Interviewer: The target is 6-carboxy-5,6,7,8-tetrahydropterin synthase.

Target sequence: MAKYYSKKKYGHERGLSAAFRQWSAESHCRFIHGYSLEFEFVFGAHELDENNWVVDFGGLKELELWLRQNFDHKTLVAFDDPMYSAFEDMHEKGIINMVSVKSTGCEMFANMAMEYASDMIRDLYGGRCWVESVSVREHGSNSAICRRE

Starting minibinder: GIEIYREYRLYARENPDGSLSYFLDVWILDKNGKILAIFYMRSSDKKEVEEAAKIAEAAYERLKKKYQ

Here is the predicted structure of the unmutated complex.
């Protein structure tokens, strides 16, 4: 348990509008659908820095850029989707902006963001602070959390 | 034609429990820095990441031909 936590939220107003499907699902999630995703990052530390911060929020511009590059008006497609080549065709014709990923869904997007943010924080701060969790919320009442292991 | 570029990373990192995860991170860009395609894979299965890398390579070659 860390003594201090701080949070940064990138809400749906940021326009991280992503489309995807979970191709193996038996539910409606097997169809292409889209949400304005919300990401919330929780950072932990046992000790504050010289400015009494867990992280400098002004130093998170690379994180926001990374989120936009992967989710902002993107269609995310799993490499093992049986229809992967159909998505590639749409991408080459300019009707989607495709990001290929291991798998789709809020849990997997939370994990993806956790991996990137953890590397970024380790590079910036060396271990004094870390990413404790990432939450991803789709445009319903549903969200998923990836916690530090 | 229009010049396109690729930033390509294929690497492994050690997990906290000592096991390895393998990563693919590929970005295909035009000369102005506009992102044309992104390929991201993390897996404990090195072969899965290598197959993803082949897909990203094929996509890069197709984009190069399209913009010649």
């Amino acid at each position: 348990m860390a003594k201090y936590y701080s949070k940064k939220k990138y809400g749906h107003e940021r326009g991280l509008s992503a489309a995807f499907r979970q191709w193996s699902a038996e539910s409606h999630c097997r169809f292409i659908h889209g949400y304005s995703l919300e990401f919330e990052f929780v950072f932990g530390a046992h000790e504050l820095d010289e400015n009494n911060w867990v992280v400098d929020f002004g130093g998170l511009k690379e994180l926001e850029l990374w989120l936009r590059q992967n989710f902002d008006h993107k269609t995310l497609v799993a490499f093992d989707d049986p229809m992967y080549s159909a998505f590639e065709d749409m991408h080459e014709k300019g009707i989607i902006n495709m990001v290929s990923v291991k798998s789709t869904g809020c849990e997997m997007f939370a994990n993806m963001a956790m991996e990137y943010a953890s590397d970024m924080i380790r590079d910036l701060y060396g271990g004094r602070c870390w990413v404790e969790s990432v939450s991803v919320r789709e445009h319903g009442s549903n969200s998923a959390i990836c916690r530090r292991e | 034609g229009i010049e396109i570029y690729r930033e390509y990373r294929l690497y492994a990192r050690e997990n906290p429990d000592g096991s390895l995860s393998y990563f693919l991170d590929v970005w295909i860009l035009d000369k102005n820095g506009k992102i044309l395609a992104i390929f991201y894979m993390r897996s404990s299965d090195k072969k899965e990441v290598e197959e993803a890398a082949k897909i990203a390579e094929a996509a890069y070659e197709r984009l190069k031909k399209k913009y010649q």

Designer: Every structure and every change in binding here is a computed prediction, unconfirmed by measurement.

Interviewer: With the starting binder as the reference, is the swap Y40F a predicted upgrade?

Designer: No, it's a large downgrade. The binder's Y40, on strand 3, pairs its backbone with target S100 and K102, rests against M112 and hydrogen-bonds to E115. Phenylalanine lacks the hydroxyl, which may matter, but the candidate has no reliable bound structure to inspect.

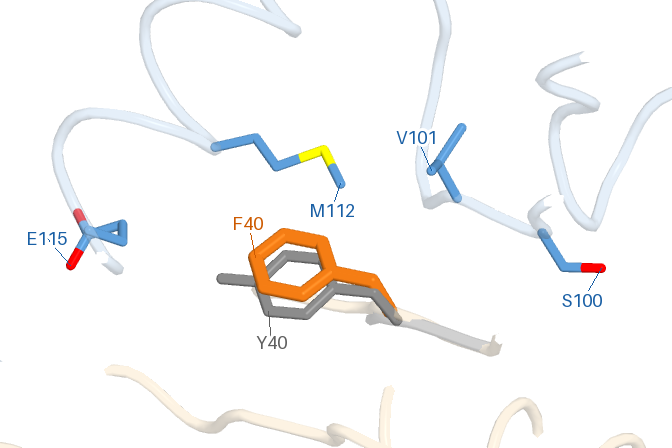
Y40F near target S100, V101, M112 and E115, with the old side chain gray, the new one orange and target residues blue. Here and below, any dashes link polar atoms that lie close in one sampled model; a bond that most other predictions lack is treated as absent in the text.

Interviewer: Does R13I/A52S/R62F weaken or strengthen the modelled grip?

Designer: It weakens it greatly, leaving no trustworthy placement. In the reference, strand 1's R13 forms a salt bridge with target D119, though near the like-charged R122. On the helix, A52 touches target F79, and R62 bridges to target E88 and E92. Removing both charges could hurt, but no swap is isolated.

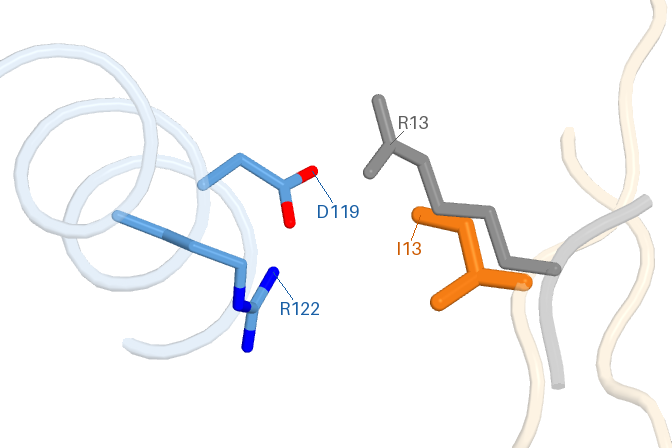
R13I laid onto the reference pose, beside target D119 and R122.

Interviewer: Up, down or flat: predicted binding after K31E?

Designer: Flat. Neither residue makes lasting target contact from this binder loop, which probably explains why reversing the charge matters little.

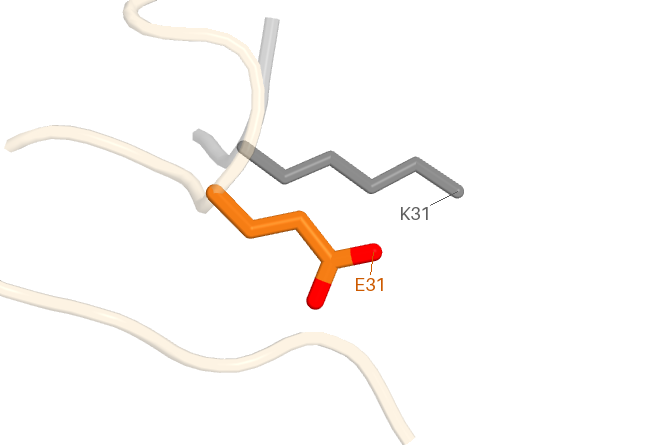
K31E, with no target residue close enough to draw.

Interviewer: Claim: I2K/W27G/L36F is a better binder than the reference. Agree or disagree?

Designer: Disagree; it's predicted to bind worse. Binder position 2 stays clear of the target. Glycine removes the strand 2 ring lying against target Q69, and F36 only grazes H91, N97 and M98, where L36 had a backbone hydrogen bond to H91. Binder R42 also loses its salt bridge to target E115. New contacts from binder R13 and P16 apparently don't compensate.

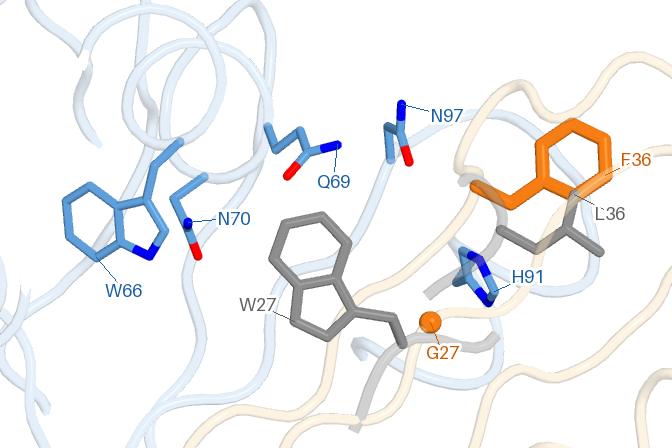
L36F and W27G near target W66, Q69, N70, H91 and N97.

Interviewer: Is R13D/F39V an expected upgrade?

Designer: No, a steep downgrade, with no dependable complex. Aspartate puts a negative charge where arginine paired with target D119, and valine shrinks the strand 3 side chain that lay against target F79 and S100. Either could be responsible.

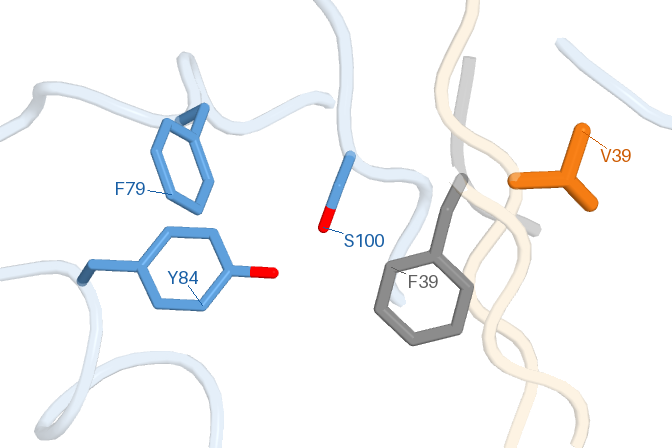
F39V beside target F79, Y84 and S100.

Interviewer: What does L20K do to the predicted grip?

Designer: It weakens it. This position on the binder's strand 2 has no persistent target contact before or after, so the contacts don't explain the loss.

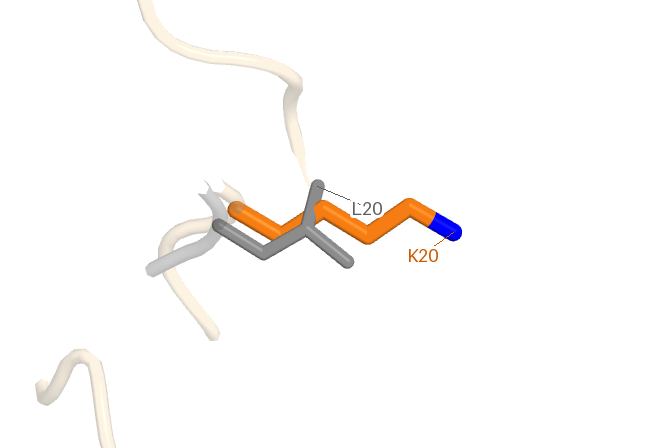
L20K, with no target residue near enough to show.

Interviewer: Up, down or flat after R42F?

Designer: Up, in the prediction, so it becomes the reference. R42, on strand 3, lay against target E115 and formed a salt bridge with it. F42 instead nestles against K102, M108 and N111, with a backbone hydrogen bond to K102. A ring seems to suit the methionine and the lysine's long carbon chain. Meanwhile, binder R13 now pairs with E115 as well as D119.

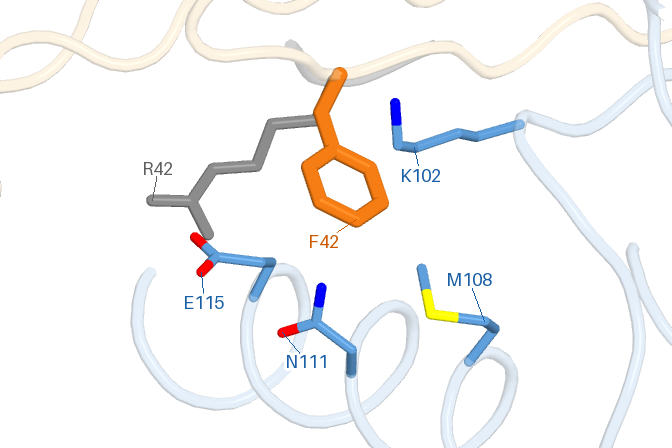
R42F among target K102, M108, N111 and E115.

Interviewer: Claim: L36Y/Y40F binds better than the new reference. Agree?

Designer: Disagree; computed binding is far worse. Y36 keeps the backbone bond to target H91. F40 still meets target S100 and M112 but loses its backbone pairing with K102, and binder F42 leaves target M108. Having hurt alone, Y40F is the likelier cause. However, Y40 has no hydrogen bond to E115 in this reference, so that bond can't be the whole explanation.

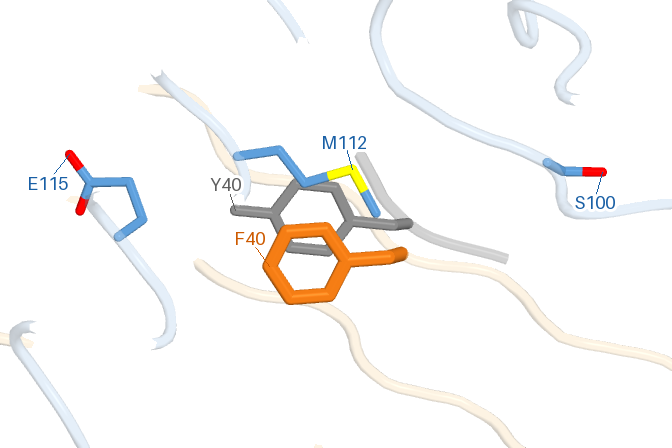
Y40F beside target S100, M112 and E115.

Interviewer: Is R13H/I38T/F42Q a predicted upgrade?

Designer: No, a major downgrade, without a credible binding mode. The swaps replace the arginine bridging target E115 and D119, the isoleucine against V99, and the ring against K102, M108 and N111. Less charge and less nonpolar surface could both contribute.

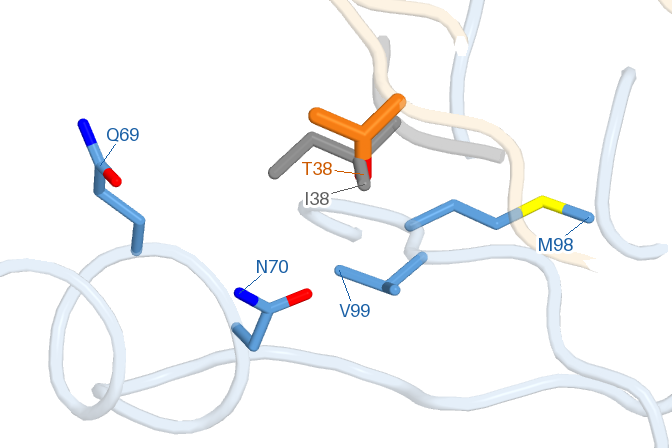
I38T laid onto the reference pose, near target Q69, N70, M98 and V99.

Interviewer: Does E48R/I55L/K66S loosen or tighten the modelled grip?

Designer: It loosens it sharply, and the placement becomes uncertain. All three sit on the binder's helix. E48 paired with target K102, I55 lay against F79 and Y84, and K66 only brushed E92. Arginine facing a lysine is my main suspect, but it isn't tested alone.

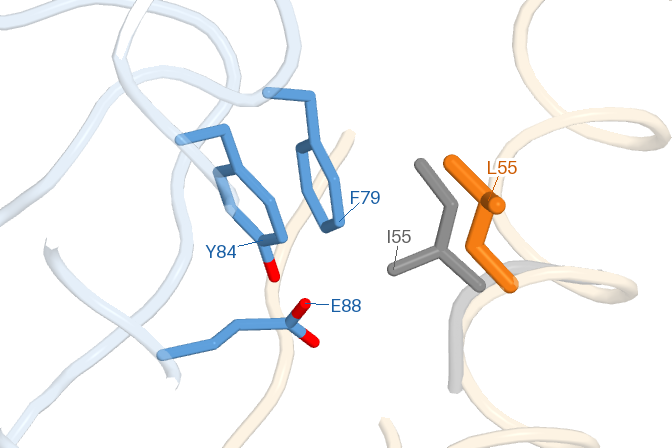
I55L laid onto the reference pose, near target F79, Y84 and E88.

Interviewer: Up, down or flat for F39I/Y40R?

Designer: Far down, by prediction, with no convincing complex. Strand 3 loses neighbouring aromatic rings, one against target F79 and S100, the other against M112. A flexible, charged arginine may be a poor partner for that methionine.

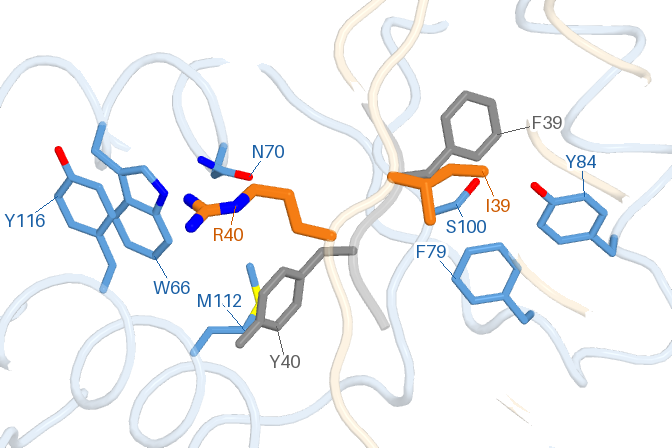
Y40R and F39I laid onto the reference pose, near target F79, Y84, S100 and M112.

Interviewer: Claim: F39I alone improves on the reference. Agree?

Designer: Disagree; it's expected to bind far worse, again with no reliable placement. This swap is damaging even without Y40R. I infer that target F79 and S100 favor a broad ring over a shorter, branched side chain, which also fits the F39V candidate.

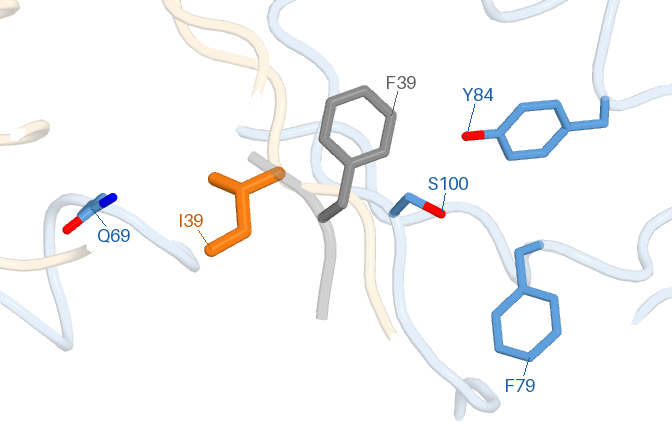
F39I near target Q69, F79, Y84 and S100.

Interviewer: Is I38N/F42Y/R62K an upgrade in the predictions?

Designer: No, a downgrade, despite new hydrogen bonds. N38 keeps its contacts with target V99 and S100 and bonds to N70. Y42 bonds to target N111 and the M112 backbone, but leaves M108. K62 holds target E92 without E88, and binder R13 trades E115 for D123. Polar groups must shed water to bind, so extra hydrogen bonds may not repay the lost contacts.

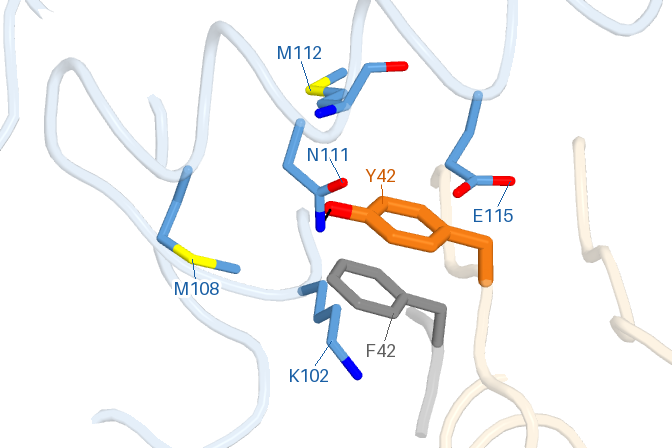
F42Y among target K102, M108, N111, M112 and E115.

Interviewer: Does L36Y/I55K weaken or strengthen the computed grip?

Designer: It strengthens it, and both swaps carry into the new reference. Y36 keeps the backbone bond to target H91, and K55 lies against target F79 and Y84, as isoleucine did. Lysine's carbon chain can cover rings while its charge stays in water, but these unchanged partners neither explain the gain nor show which swap provides it.

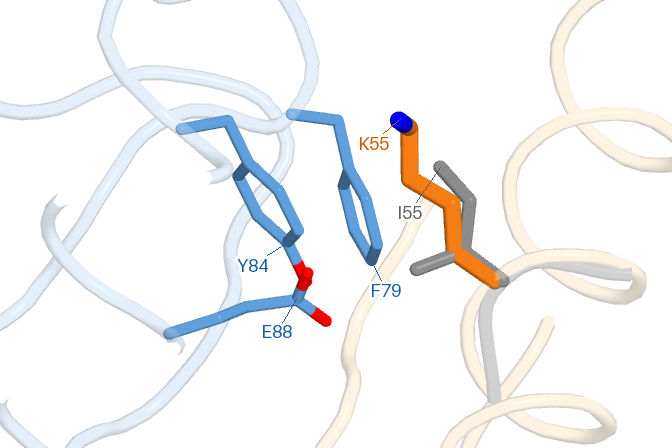
I55K beside target F79, Y84 and E88.

Interviewer: Up, down or flat with W27I/Y40F/E51A?

Designer: The prediction is down. Binder W27 covered target W66 and Q69, whereas isoleucine only skims Q69. F40 keeps its backbone pairing and target M112, and adds W66, but binder F42 again loses target M108. Binder position 51 has no regular contact either way. The smaller side chain at 27 and the change at 40 are both plausible causes.

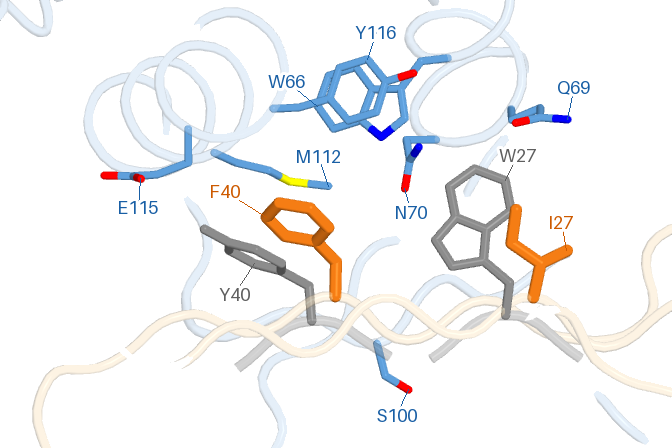
Y40F and W27I near target W66, Q69, S100, M112 and E115.

Interviewer: Claim: S21T/A37D/Y40W beats the reference. Agree?

Designer: Agree, it's predicted to bind better, and all three swaps carry forward. Binder position 21 stays off the target. D37 hydrogen-bonds to target H91, which alanine hardly reached. W40 preserves the backbone pairing with target S100 and K102 while extending its coverage from M112 to M108 and E115. The larger ring and the new bond may both help; their shares are unknown.

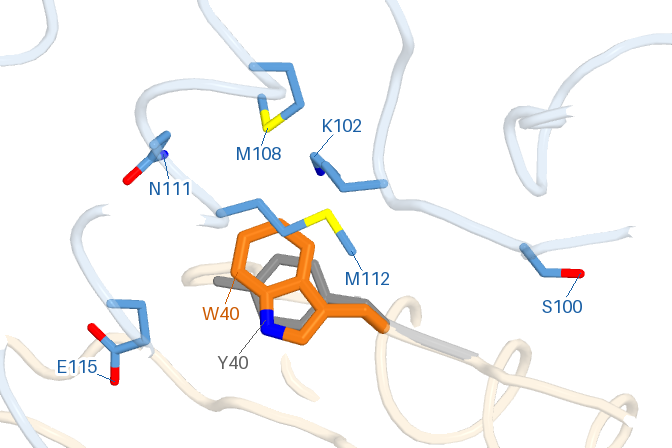
Y40W among target S100, K102, M108, N111, M112 and E115.

Interviewer: Is F23W/Y36F/I38M a predicted upgrade?

Designer: No, a large downgrade. On strand 2, F23 lay against target E115, while W23 meets D119 instead, and binder W40 loses E115 too. F36 retains the backbone bond to target H91. M38 keeps target V99 and S100 and adds Q69 and N70. Bulkier side chains may disturb the fit around E115, though the swaps can't be separated.

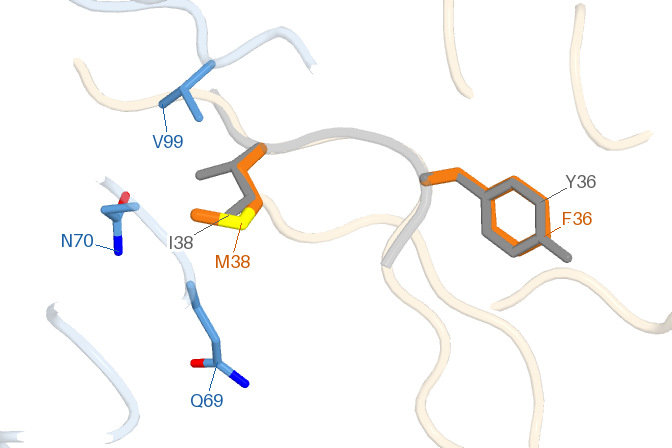
I38M and Y36F near target Q69, N70 and V99.

Interviewer: Which design comes out best overall?

Designer: The one carrying S21T/L36Y/A37D/Y40W/R42F/I55K. It's predicted to bind far better than the start, with a confidently modelled interface.

Final sequence: GIEIYREYRLYARENPDGSLTYFLDVWILDKNGKIYDIFWMFSSDKKEVEEAAKKAEAAYERLKKKYQ

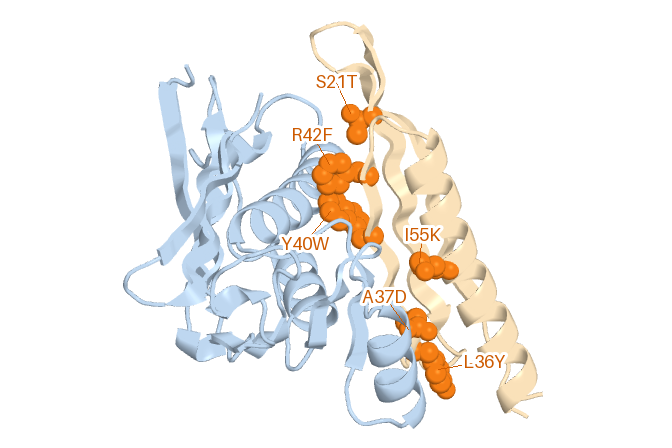
The final complex, with the target pale blue, the binder pale orange and side chains that differ from the start as orange spheres.

Interviewer: What does this target want from a binder?

Designer: The predictions favor a strand whose backbone pairs with target S100 and K102, carrying isoleucine at 38 against V99, phenylalanine at 39 against F79, tryptophan at 40 over M108, M112 and E115, and phenylalanine at 42 against K102, M108 and N111. Single swaps support the choices at 39 and 42; most other preferences rest on combinations.

Around that core, they favor binder Y36 and D37 at target H91, W27 against W66 and Q69, F23 against E115, and A52 and K55 against F79. Charges should complement the target: binder R13 with E115 and D119, E48 with K102, and R62 with E88 and E92.

They disfavor short, branched side chains at binder position 39, phenylalanine at 40 and lysine at 20, and, less certainly, shrinking W27 or removing those salt bridges. Added contacts alone don't ensure better predicted binding.